What makes a nanobody better against the ACT domain-containing protein from Raineyella

The target is the ACT domain-containing protein from Raineyella, and the binder is a nanobody. Residues in both are numbered sequentially along the chains shown.

Target sequence: MTEQAADPSVPRSWVALVECLDQPGALMALASVFAERGVNFTSLATGALDGRPGAISLTFVATARQCQVLRRAAGRLTVVTSLVLRPFDHPGARAAGVVRMPPGIAFRPPAEVDVMWSGDSAAGQPVLVEGTLAAVAAVAAAAREAGALTIGTVISEVR

Starting nanobody: QVQLVESGGGSVQAGGSLRLSCAASGTTSDLFIAGWFRQAPGKEREGVAALNTINGRTYYADSVKGRFTVSLDNAKNTVYLQMNSLKPEDTALYYCAASESFRSYWGLASNYDYWGQGTQVTVSA

Predicted complex (target, then binder):
């Protein structure tokens, strides 16, 4: 699968799904790779509700050159057992989200955004969405502008 | 952007050895894992061996451990599969594969981005 080439000196958004050995300091070691190179996360999430270590998902803004440096540095960590890194808009990056609106306020994903969704927020139900990461992020942004009370998202897959 | 070309296949009697080569060209600096798959007639393609190009870790299917060795020559951008003590059940079409991503389960074909054309290995009794 080929993406359109981007100028390696222009910052763009990236997503990574990382698995680590279940040991103290694994998350710190991963975060330090980014900090040492002056790259902030735009998001970071980890954990599974069943008490087992989950994949660590993260998003960040960097040039393609910086991203390659980060990929290699993270990949050298002995605690890292899996690393998949893609542009933020890669179709293999998928997410889900939950949107809660104020009482009586209707919200639905914008028609041009291709997500699966359900829920009648005017009736007090949460709006649930699933789609590509880029699509779910677009829904989250629209919901925030519409006055959502809470927005929870999870990166479910990066292929 | 990455092209993989296998060589070194052929026929050999049981107990013999072969070395497969996989030459990589193109933008190979982004590769994270390289490895070997095989497919016998009527069977699914299965992982044989793989090498993480960043940290040097190697992985092997249980059926080939101790007999096969995967290695990398960075100067030539070439991954090798040394196959010793060959058995008739090793008869298969062998594929080189590589990816810009590394995942815990190294042996799943759908996790690999680039593939070679395959080279036949035939082991006679």
């Amino acid at each position: 699968m080929t993406e359109q080439a981007a100028d390696p000196s222009v910052p763009r958004s990236w997503v990574a799904l990382v698995e680590c050995l279940d040991q103290p300091g694994a998350l710190m070691a991963l975060a330090s790779v980014f900090a040492e190179r002056g790259v902030n996360f735009t998001s970071l999430a980890t954990g599974a509700l069943d008490g087992r270590p989950g994949a660590i998902s993260l998003t960040f803004v960097a040039t393609a050159r910086q991203c390659q440096v980060l990929r290699r540095a993270a990949g050298r960590l002995t605690v890292v057992t899996s690393l998949v890194l893609r542009p933020f808009d890669h179709p293999g990056a998928r997410a889900a989200g939950v949107v809660r609106m104020p009482p009586g306020i209707a919200f639905r994903p914008p028609a041009e955004v291709d997500v699966m969704w359900s829920g009648d927020s005017a009736a007090g139900q949460p709006v649930l969405v699933e789609g590509t990461l880029a699509a779910v992020a677009a829904v989250a942004a629209a919901a925030r502008e519409a006055g959502a009370l809470t927005i929870g998202t999870v990166i479910s897959e990066v292929r | 952007q990455v092209q993989l070309v296998e060589s070194g296949g052929g026929s050999v009697q049981a107990g013999g050895s072969l070395r497969l080569s996989c030459a990589a060209s193109g933008t190979t600096s982004d590769l994270f894992i390289a490895g070997w798959f095989r497919q016998a007639p009527g069977k699914e393609r299965e992982g044989v061996a793989a090498l993480n190009t960043i940290n040097g870790r190697t992985y092997y299917a249980d059926s080939v451990k101790g007999r096969f060795t995967v290695s990398l020559d960075n100067a030539k951008n070439t991954v090798y599969l040394q196959m010793n003590s060959l058995k008739p059940e090793d008869t298969a079409l062998y594929y080189c594969a590589a990816s810009e991503s590394f995942r815990s389960y190294w042996g799943l074909a759908s996790n690999y981005d680039y593939w070679g054309q395959g080279t036949q290995v035939t082991v006679s009794a």

The structures and outcomes described here are all computed predictions; none of them has been measured at the bench.

Round 1 made two edits to the starting design, which served as the first template: Asp30 to Phe in CDR1 and Ser101 to Leu in CDR3. The model had no reliable placement for the starting nanobody on the target, so neither old residue had a contact that could be trusted. Predicted binding was reduced, and the template stayed as it was. The edited version had no dependable placement either, so contacts can't explain the result. All that can be said is that swapping a charged and a small polar residue for two greasy ones did not help.

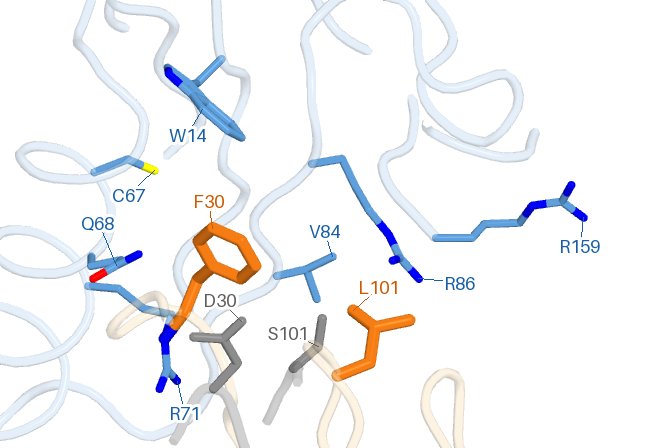
Close-up of Asp30 to Phe and Ser101 to Leu, with old side chains in gray, new ones in orange and the target's Trp14, Cys67, Gln68, Arg71, Val84, Arg86 and Arg159 in blue. These views use one predicted model apiece and draw its polar contacts as dashes; some don't hold up in repeat predictions, and the text doesn't count them.

Round 2 tried Ser101 to Phe alone, again in CDR3 and again starting from a residue with no trustworthy contacts. This edit came out behind the template in the prediction, which was therefore kept. With no reliable interface before or after, the reason stays open, though a large aromatic side chain was no better received here than leucine had been as part of a pair.

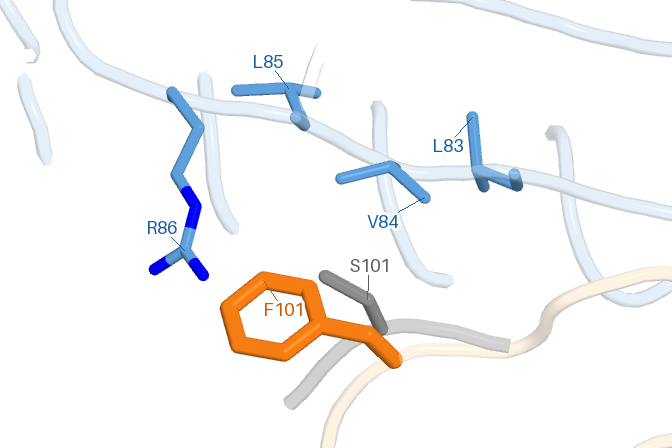
Close-up of Ser101 to Phe, with the target's Leu83, Val84, Leu85 and Arg86 drawn.

Round 3 paired Ser29 to Tyr in CDR1 with Phe102 to Met in CDR3. Neither old residue had a dependable contact. Predicted binding was improved, and the double edit became the template. Now there was an interface to read. Tyr29 lay against the target's Arg72 and hydrogen-bonded to it through both its backbone and its side chain. Met102 nestled against Val80, Thr81 and Ser82, with backbone hydrogen bonds to Ser82 and Leu83. A likely reason is that tyrosine offers a broad ring and a hydroxyl where serine had little reach, but the two edits came together and can't be credited separately.

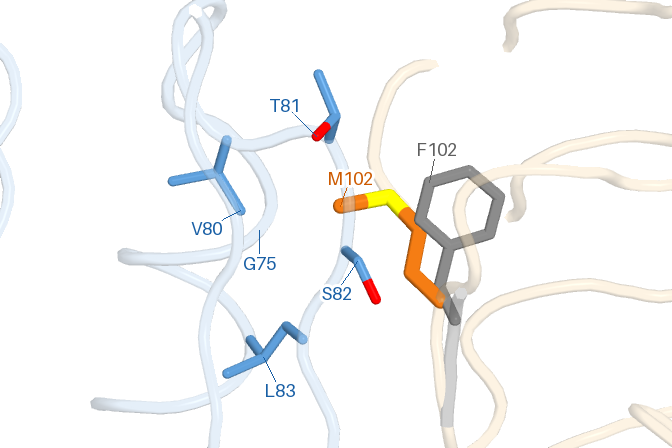
Close-up of Phe102 to Met, with the target's Gly75, Val80, Thr81, Ser82 and Leu83 drawn.

Round 4 carried three edits: Tyr29 to Leu, Glu100 to Ser and Ser101 to Gly. In the template, Tyr29 had the Arg72 contacts just described, Glu100 only grazed the target's Arg71, and Ser101 rested on Val84. Predicted binding was reduced by a wide margin, so the template stood. The model no longer found a reliable placement. Leucine lacks tyrosine's ring and hydroxyl, which may have cost the grip on Arg72, but any of the three edits could share the blame.

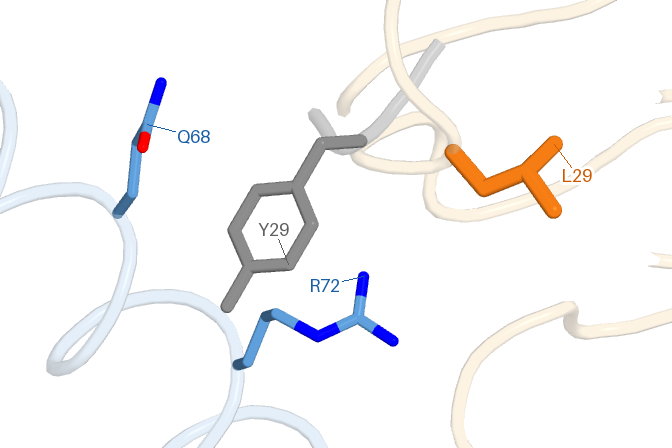
Close-up of Tyr29 to Leu, laid onto the earlier design's pose, with the target's Gln68 and Arg72 drawn.

Round 5 was a single edit in CDR1, Phe32 to Ile. Phe32 had been packed against the target's Arg71, Gly75 and Leu83. The isoleucine version came out ahead in the prediction and became the template. Ile32 kept Arg71 and Leu83 but let go of Gly75. Meanwhile, two CDR2 side chains picked up hydrogen bonds to the target's backbone, Asn52 at Gly75 and Asn55 at Arg76, and Arg103 was no longer close to the like-charged Arg159. The smaller side chain may have let the CDR2 loop settle closer.

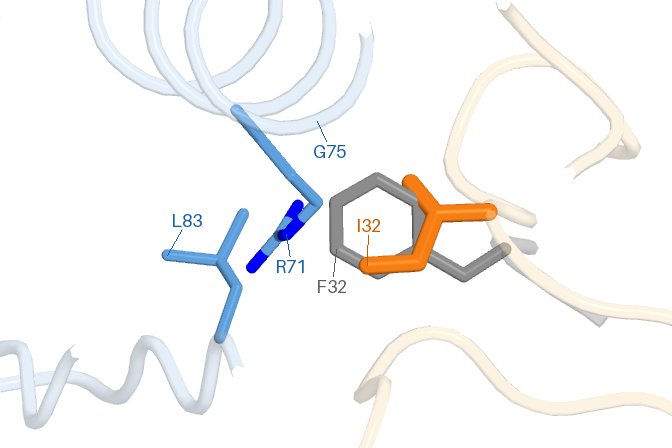
Close-up of Phe32 to Ile, with the target's Arg71, Gly75 and Leu83 drawn.

Round 6 changed Met102 to Val in CDR3. Met102 was lying against Val80 and Thr81 while its backbone bonded to Ser82 and Leu83. Predicted binding was much reduced, and methionine stayed in the template. Val102 kept both backbone hydrogen bonds, yet its side chain now met Ser82 and Leu83 instead of Val80 and Thr81. Ile32 also lost Leu83, and Asn55 lost its bond to Arg76. Valine is shorter than methionine and probably can't reach the same patch.

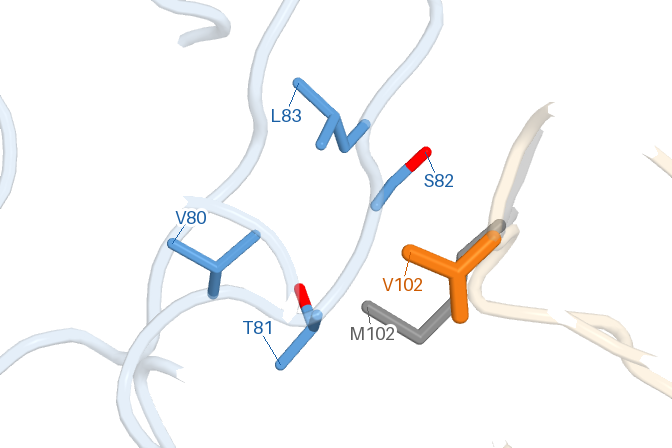
Close-up of Met102 to Val, with the target's Val80, Thr81, Ser82 and Leu83 drawn.

Round 7 combined Tyr29 to Ile in CDR1 with Asn52 to Phe and Ile54 to Pro in CDR2. Tyr29 was packed on the target's Gln68 and Arg72, with a backbone hydrogen bond to Arg72. Asn52 bonded to the backbone of Gly75, and Ile54 sat against Arg72, Gly75 and Arg76. The triple edit fell far behind in the prediction, leaving the template untouched. No reliable placement remained. Phenylalanine can't supply the side-chain hydrogen bond that Asn52 made, which is one plausible cost among three.

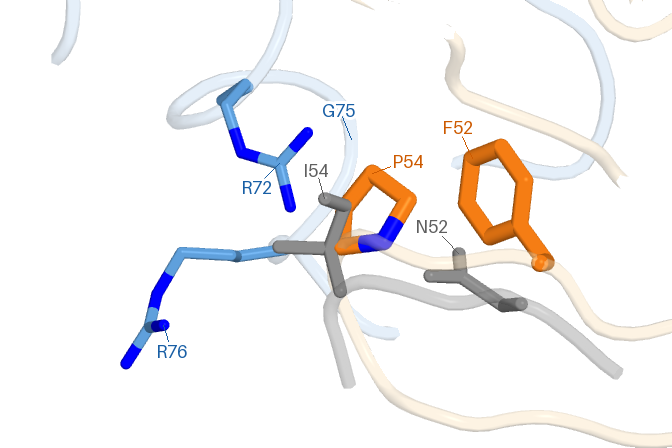
Close-up of Asn52 to Phe and Ile54 to Pro, with the target's Arg72, Gly75 and Arg76 drawn.

Round 8 made two CDR1 edits, Tyr29 to His and Ile32 to Val. Tyr29 had the same contacts with Gln68 and Arg72 as in the previous round, and Ile32 was packed on Arg71 and Leu83. Predicted binding was again strongly reduced, so neither edit was kept. His29 made only glancing contact with Gln68 and Arg72, Val32 held Arg71 but not Leu83, and Arg57 lost a hydrogen bond to the backbone of Thr78. Both new side chains are smaller than the old ones, which probably thinned the contact, though their effects can't be separated.

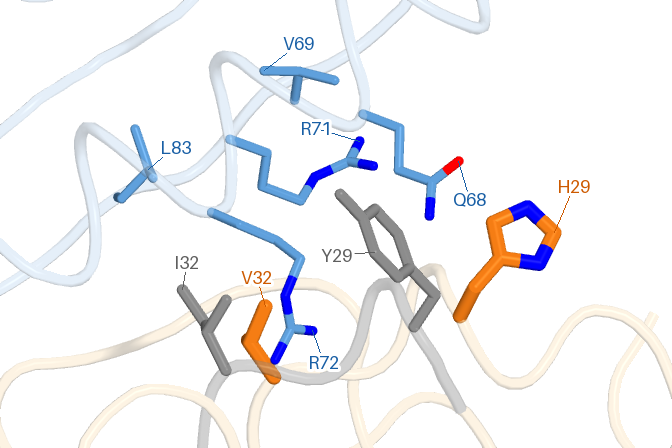
Close-up of Tyr29 to His and Ile32 to Val, with the target's Gln68, Val69, Arg71, Arg72 and Leu83 drawn.

Round 9 tested Ile54 to Val in CDR2. Ile54 was touching the target's Arg72, Gly75 and Arg76. This one improved predicted binding, and Val54 entered the template. The contact list actually got shorter: Val54 kept the two arginines but not Gly75, and Arg57 lost its bond to the backbone of Thr78. The contacts therefore don't explain the gain.

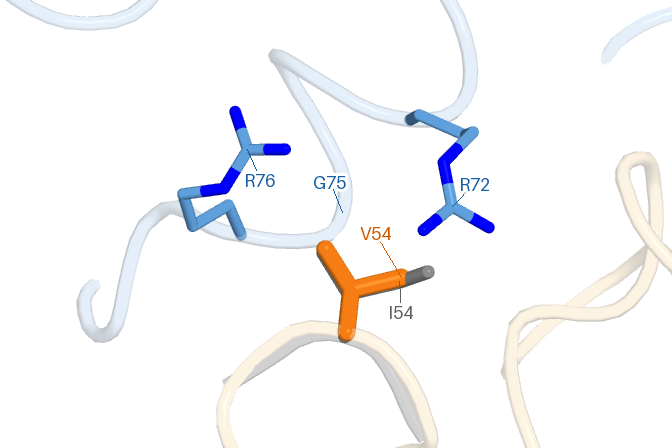
Close-up of Ile54 to Val, with the target's Arg72, Gly75 and Arg76 drawn.

Round 10 edited two CDR3 neighbors, Arg103 to Val and Ser104 to Asn. Arg103 was packed on the target's Val84, although close to the like-charged Arg86. Ser104 hydrogen-bonded to Glu19 and Thr81, and its backbone paired with that of Thr81. Predicted binding dropped sharply, and the template was retained. Val103 made only light contact with Thr81, Ser82 and Val84. Asn104 kept the bonds to Glu19 and Thr81 but lost the backbone pairing. Glu100 gained contact with Arg71, which did not make up for it. Valine is much shorter than arginine, a likely part of the loss.

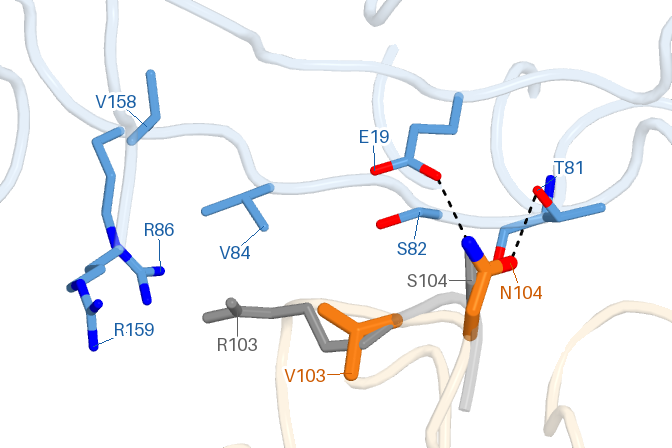
Close-up of Arg103 to Val and Ser104 to Asn, with the target's Glu19, Thr81, Ser82, Val84, Arg86, Val158 and Arg159 drawn.

Round 11 put Leu31 to Pro in CDR1 together with Arg103 to Lys in CDR3. Leu31 only brushed the target's Arg72, while Arg103 had the contacts given in round 10. The pair came out far behind in the prediction, and the template did not change. Lys103 still covered Val84, without the close approach to Arg86. The disturbance was in CDR1, where Tyr29 lost all its listed contacts with Gln68 and Arg72, even as Asp30 gained a backbone hydrogen bond to Arg71 and a salt bridge with Arg72. Proline restricts the backbone, so it may have shifted this loop, but lysine's share is unknown.

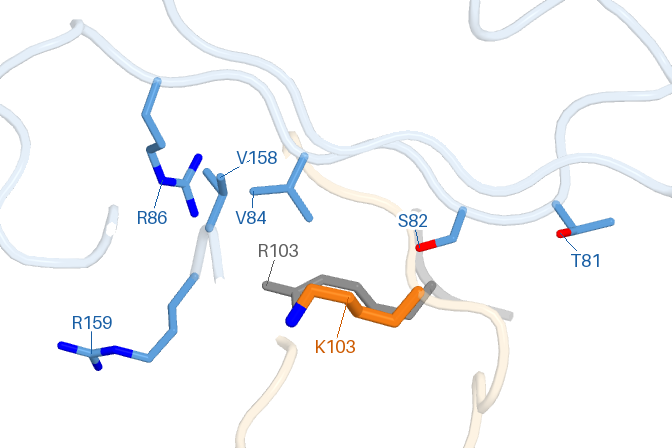
Close-up of Arg103 to Lys, with the target's Thr81, Ser82, Val84, Arg86, Val158 and Arg159 drawn.

Round 12 changed Leu31 alone, this time to Gln. As before, the leucine had no more than a slight touch on Arg72. Predicted binding was greatly reduced, so Leu31 stayed. The model lost its reliable placement altogether. Such a small contact can't account for so large an effect; leucine may matter more to the nanobody's own loop than to the target, but that is a guess.

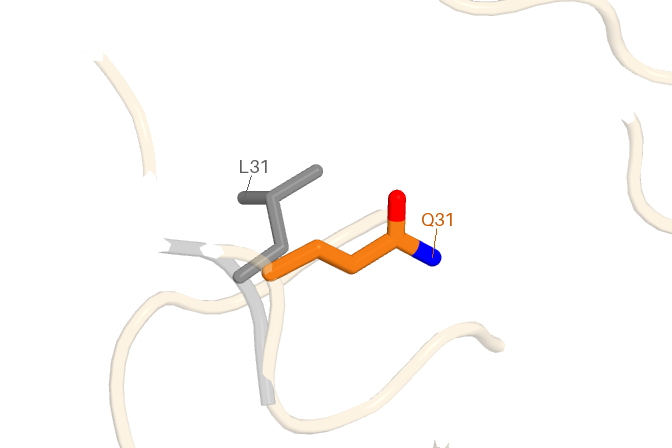
Close-up of Leu31 to Gln, laid onto the earlier design's pose, with no target residue near enough to be drawn.

Round 13 isolated Tyr29 to Ile. Tyr29 was packed on Gln68 and Arg72 and held Arg72 through a backbone hydrogen bond. The edit came out behind in the prediction, though not by the margin of the previous round, and the tyrosine was kept. Ile29 had the same listed contacts, but Asp30 lost a hydrogen bond with Gln68 and Ser104 lost one with Thr81. Isoleucine is smaller and has no ring, so it probably covers the arginine less well.

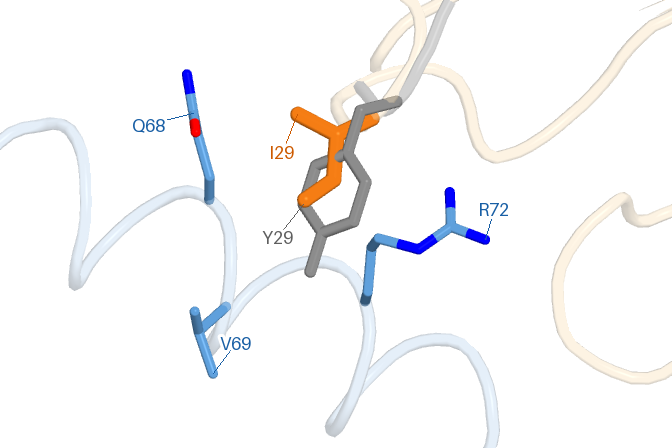
Close-up of Tyr29 to Ile, with the target's Gln68, Val69 and Arg72 drawn.

Round 14 shortened an acid in CDR3, Glu100 to Asp. Glu100 had only faint contact with the target's Arg71 and Leu83. Predicted binding was essentially unchanged, and the template kept its glutamate. On paper Asp100 did more: it packed on Arg71, gave it a backbone hydrogen bond, and formed salt bridges with Arg71 and Arg86. Why these brought no predicted gain isn't clear from the contacts.

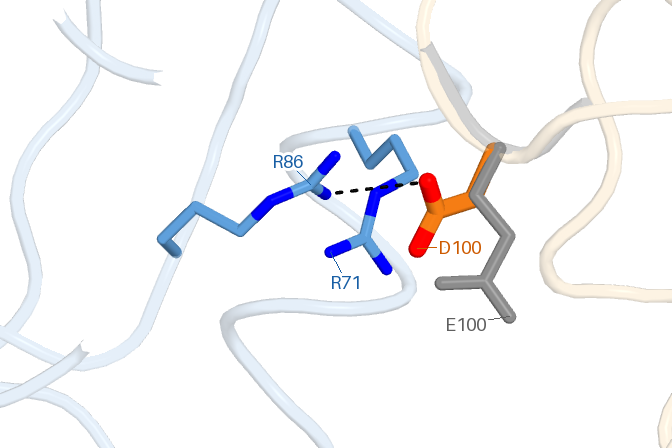
Close-up of Glu100 to Asp, with the target's Arg71 and Arg86 drawn.

Round 15 made three CDR3 edits: Glu100 to Tyr, Ser101 to Asn and Tyr105 to Pro. Glu100 was as in round 14, Ser101 rested on Val84 and hydrogen-bonded to Arg86, and Tyr105 had no steady contact with the target. Predicted binding was improved, and all three edits went into the template. Tyr100 packed on Arg71 and gave it a backbone hydrogen bond. Asn101 kept Val84 and bonded through its side chain to the backbone of Leu85. Pro105 still touched nothing steadily. Ser104 gave up Glu19 and its backbone pairing with Thr81, but its side chain now bonded to that residue's backbone. A tyrosine ring can lie well against an arginine, which may have helped, but the gain belongs to the trio.

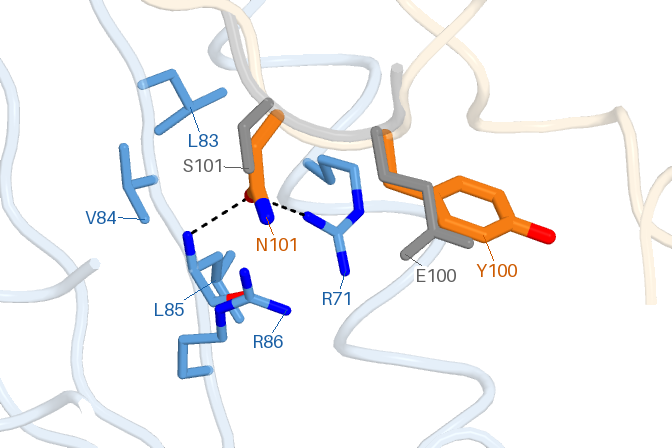
Close-up of Glu100 to Tyr and Ser101 to Asn, with the target's Arg71, Leu83, Val84, Leu85 and Arg86 drawn.

Round 16 placed phenylalanine at two positions, Ile32 to Phe and Met102 to Phe. Ile32 was packed on Leu83; Met102 covered Val80 and Thr81, with its backbone bonded to Ser82 and Leu83. The result was a large reduction in predicted binding, and the template held. Phe32 reached Arg71, Gly75 and Leu83, while Phe102 kept Thr81 and the backbone bonds but lost Val80. Tyr29 lost both its packing on Arg72 and its hydrogen bond there. Two bulky rings may have pushed CDR1 out of place, though which one mattered more can't be told.

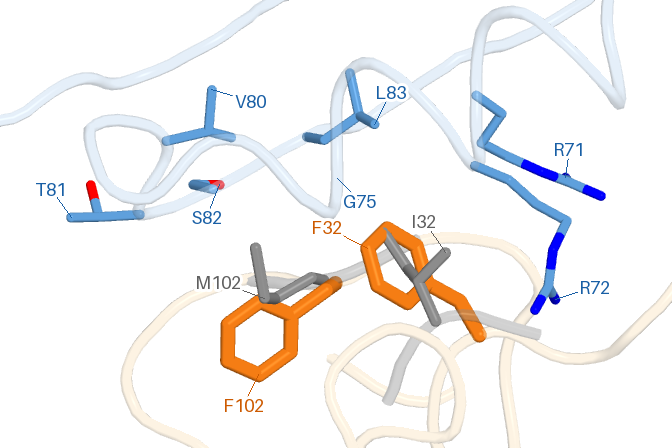
Close-up of Ile32 to Phe and Met102 to Phe, with the target's Arg71, Arg72, Gly75, Val80, Thr81, Ser82 and Leu83 drawn.

Round 17 combined Asp30 to Ala in CDR1 with Asn55 to Tyr and Arg57 to Glu in CDR2. Asp30 was packed on Gln68 and Arg71 and formed a salt bridge with Arg71. Asn55 lay on Arg76 and bonded to its backbone, while Arg57 just grazed Thr78. Predicted binding was reduced by a large margin, so none of the edits was adopted. The reliable placement was gone. Alanine has no charge to offer Arg71, a probable loss, but the three edits can't be untangled.

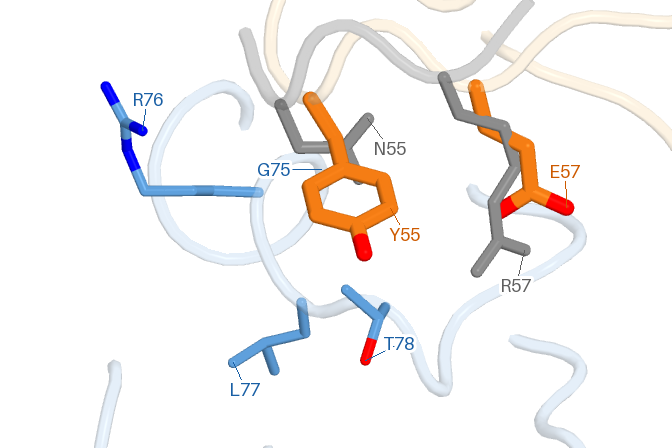
Close-up of Asn55 to Tyr and Arg57 to Glu, with the target's Gly75, Arg76, Leu77 and Thr78 drawn.

The best design overall was therefore the template set in round 15. It differs from the start by Ser29 to Tyr, Phe32 to Ile, Ile54 to Val, Glu100 to Tyr, Ser101 to Asn, Phe102 to Met and Tyr105 to Pro, and its predicted binding is far better than that of the starting nanobody.

Best design: QVQLVESGGGSVQAGGSLRLSCAASGTTYDLIIAGWFRQAPGKEREGVAALNTVNGRTYYADSVKGRFTVSLDNAKNTVYLQMNSLKPEDTALYYCAASYNMRSPWGLASNYDYWGQGTQVTVSA

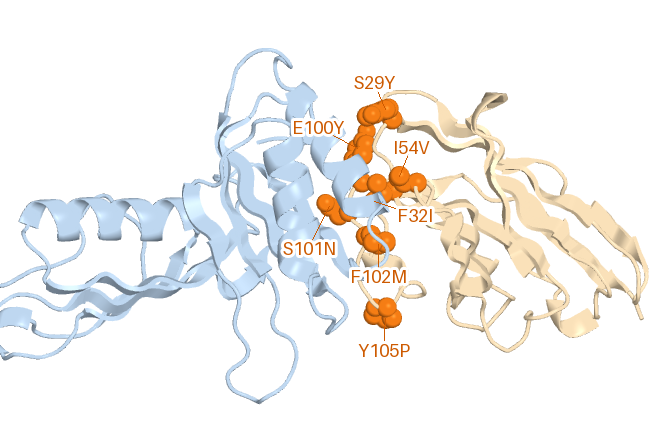
The whole final complex, with the target in pale blue, the nanobody in pale orange and the side chains that differ from the start as orange spheres.

What this target seems to want is a binder that covers an arginine-rich helix (Arg71, Arg72, Arg76) and also lines up along the neighboring strand from Thr81 to Arg86. On the helix side, the predictions favor tyrosine at 29: isoleucine alone was worse, and leucine and histidine appeared only in losing combinations. Asp30 suits Arg71 by charge, though its replacements were never tested alone. At 32, a mid-sized greasy residue is favored, with isoleucine beating phenylalanine directly. In CDR2, valine was preferred to isoleucine at 54, and Asn52 and Asn55 are worth keeping for their bonds to the target's backbone, although they too were changed only in groups.

On the strand side, Met102 is the clearest case, since valine alone cost a great deal despite keeping the backbone bonds. Tyr100 and Asn101 look favorable as part of a trio, while phenylalanine at 101 did not help the starting design. Arg103 is best left alone for now, because valine and lysine both appeared in losing pairs. Leu31 should stay as well, even though it hardly meets the target. More broadly, the predictions advise against extra bulk at 32, shortening the side chain at 102, and judging an edit by its number of contacts: the gain at 54 came with fewer, and aspartate at 100 added several for no gain.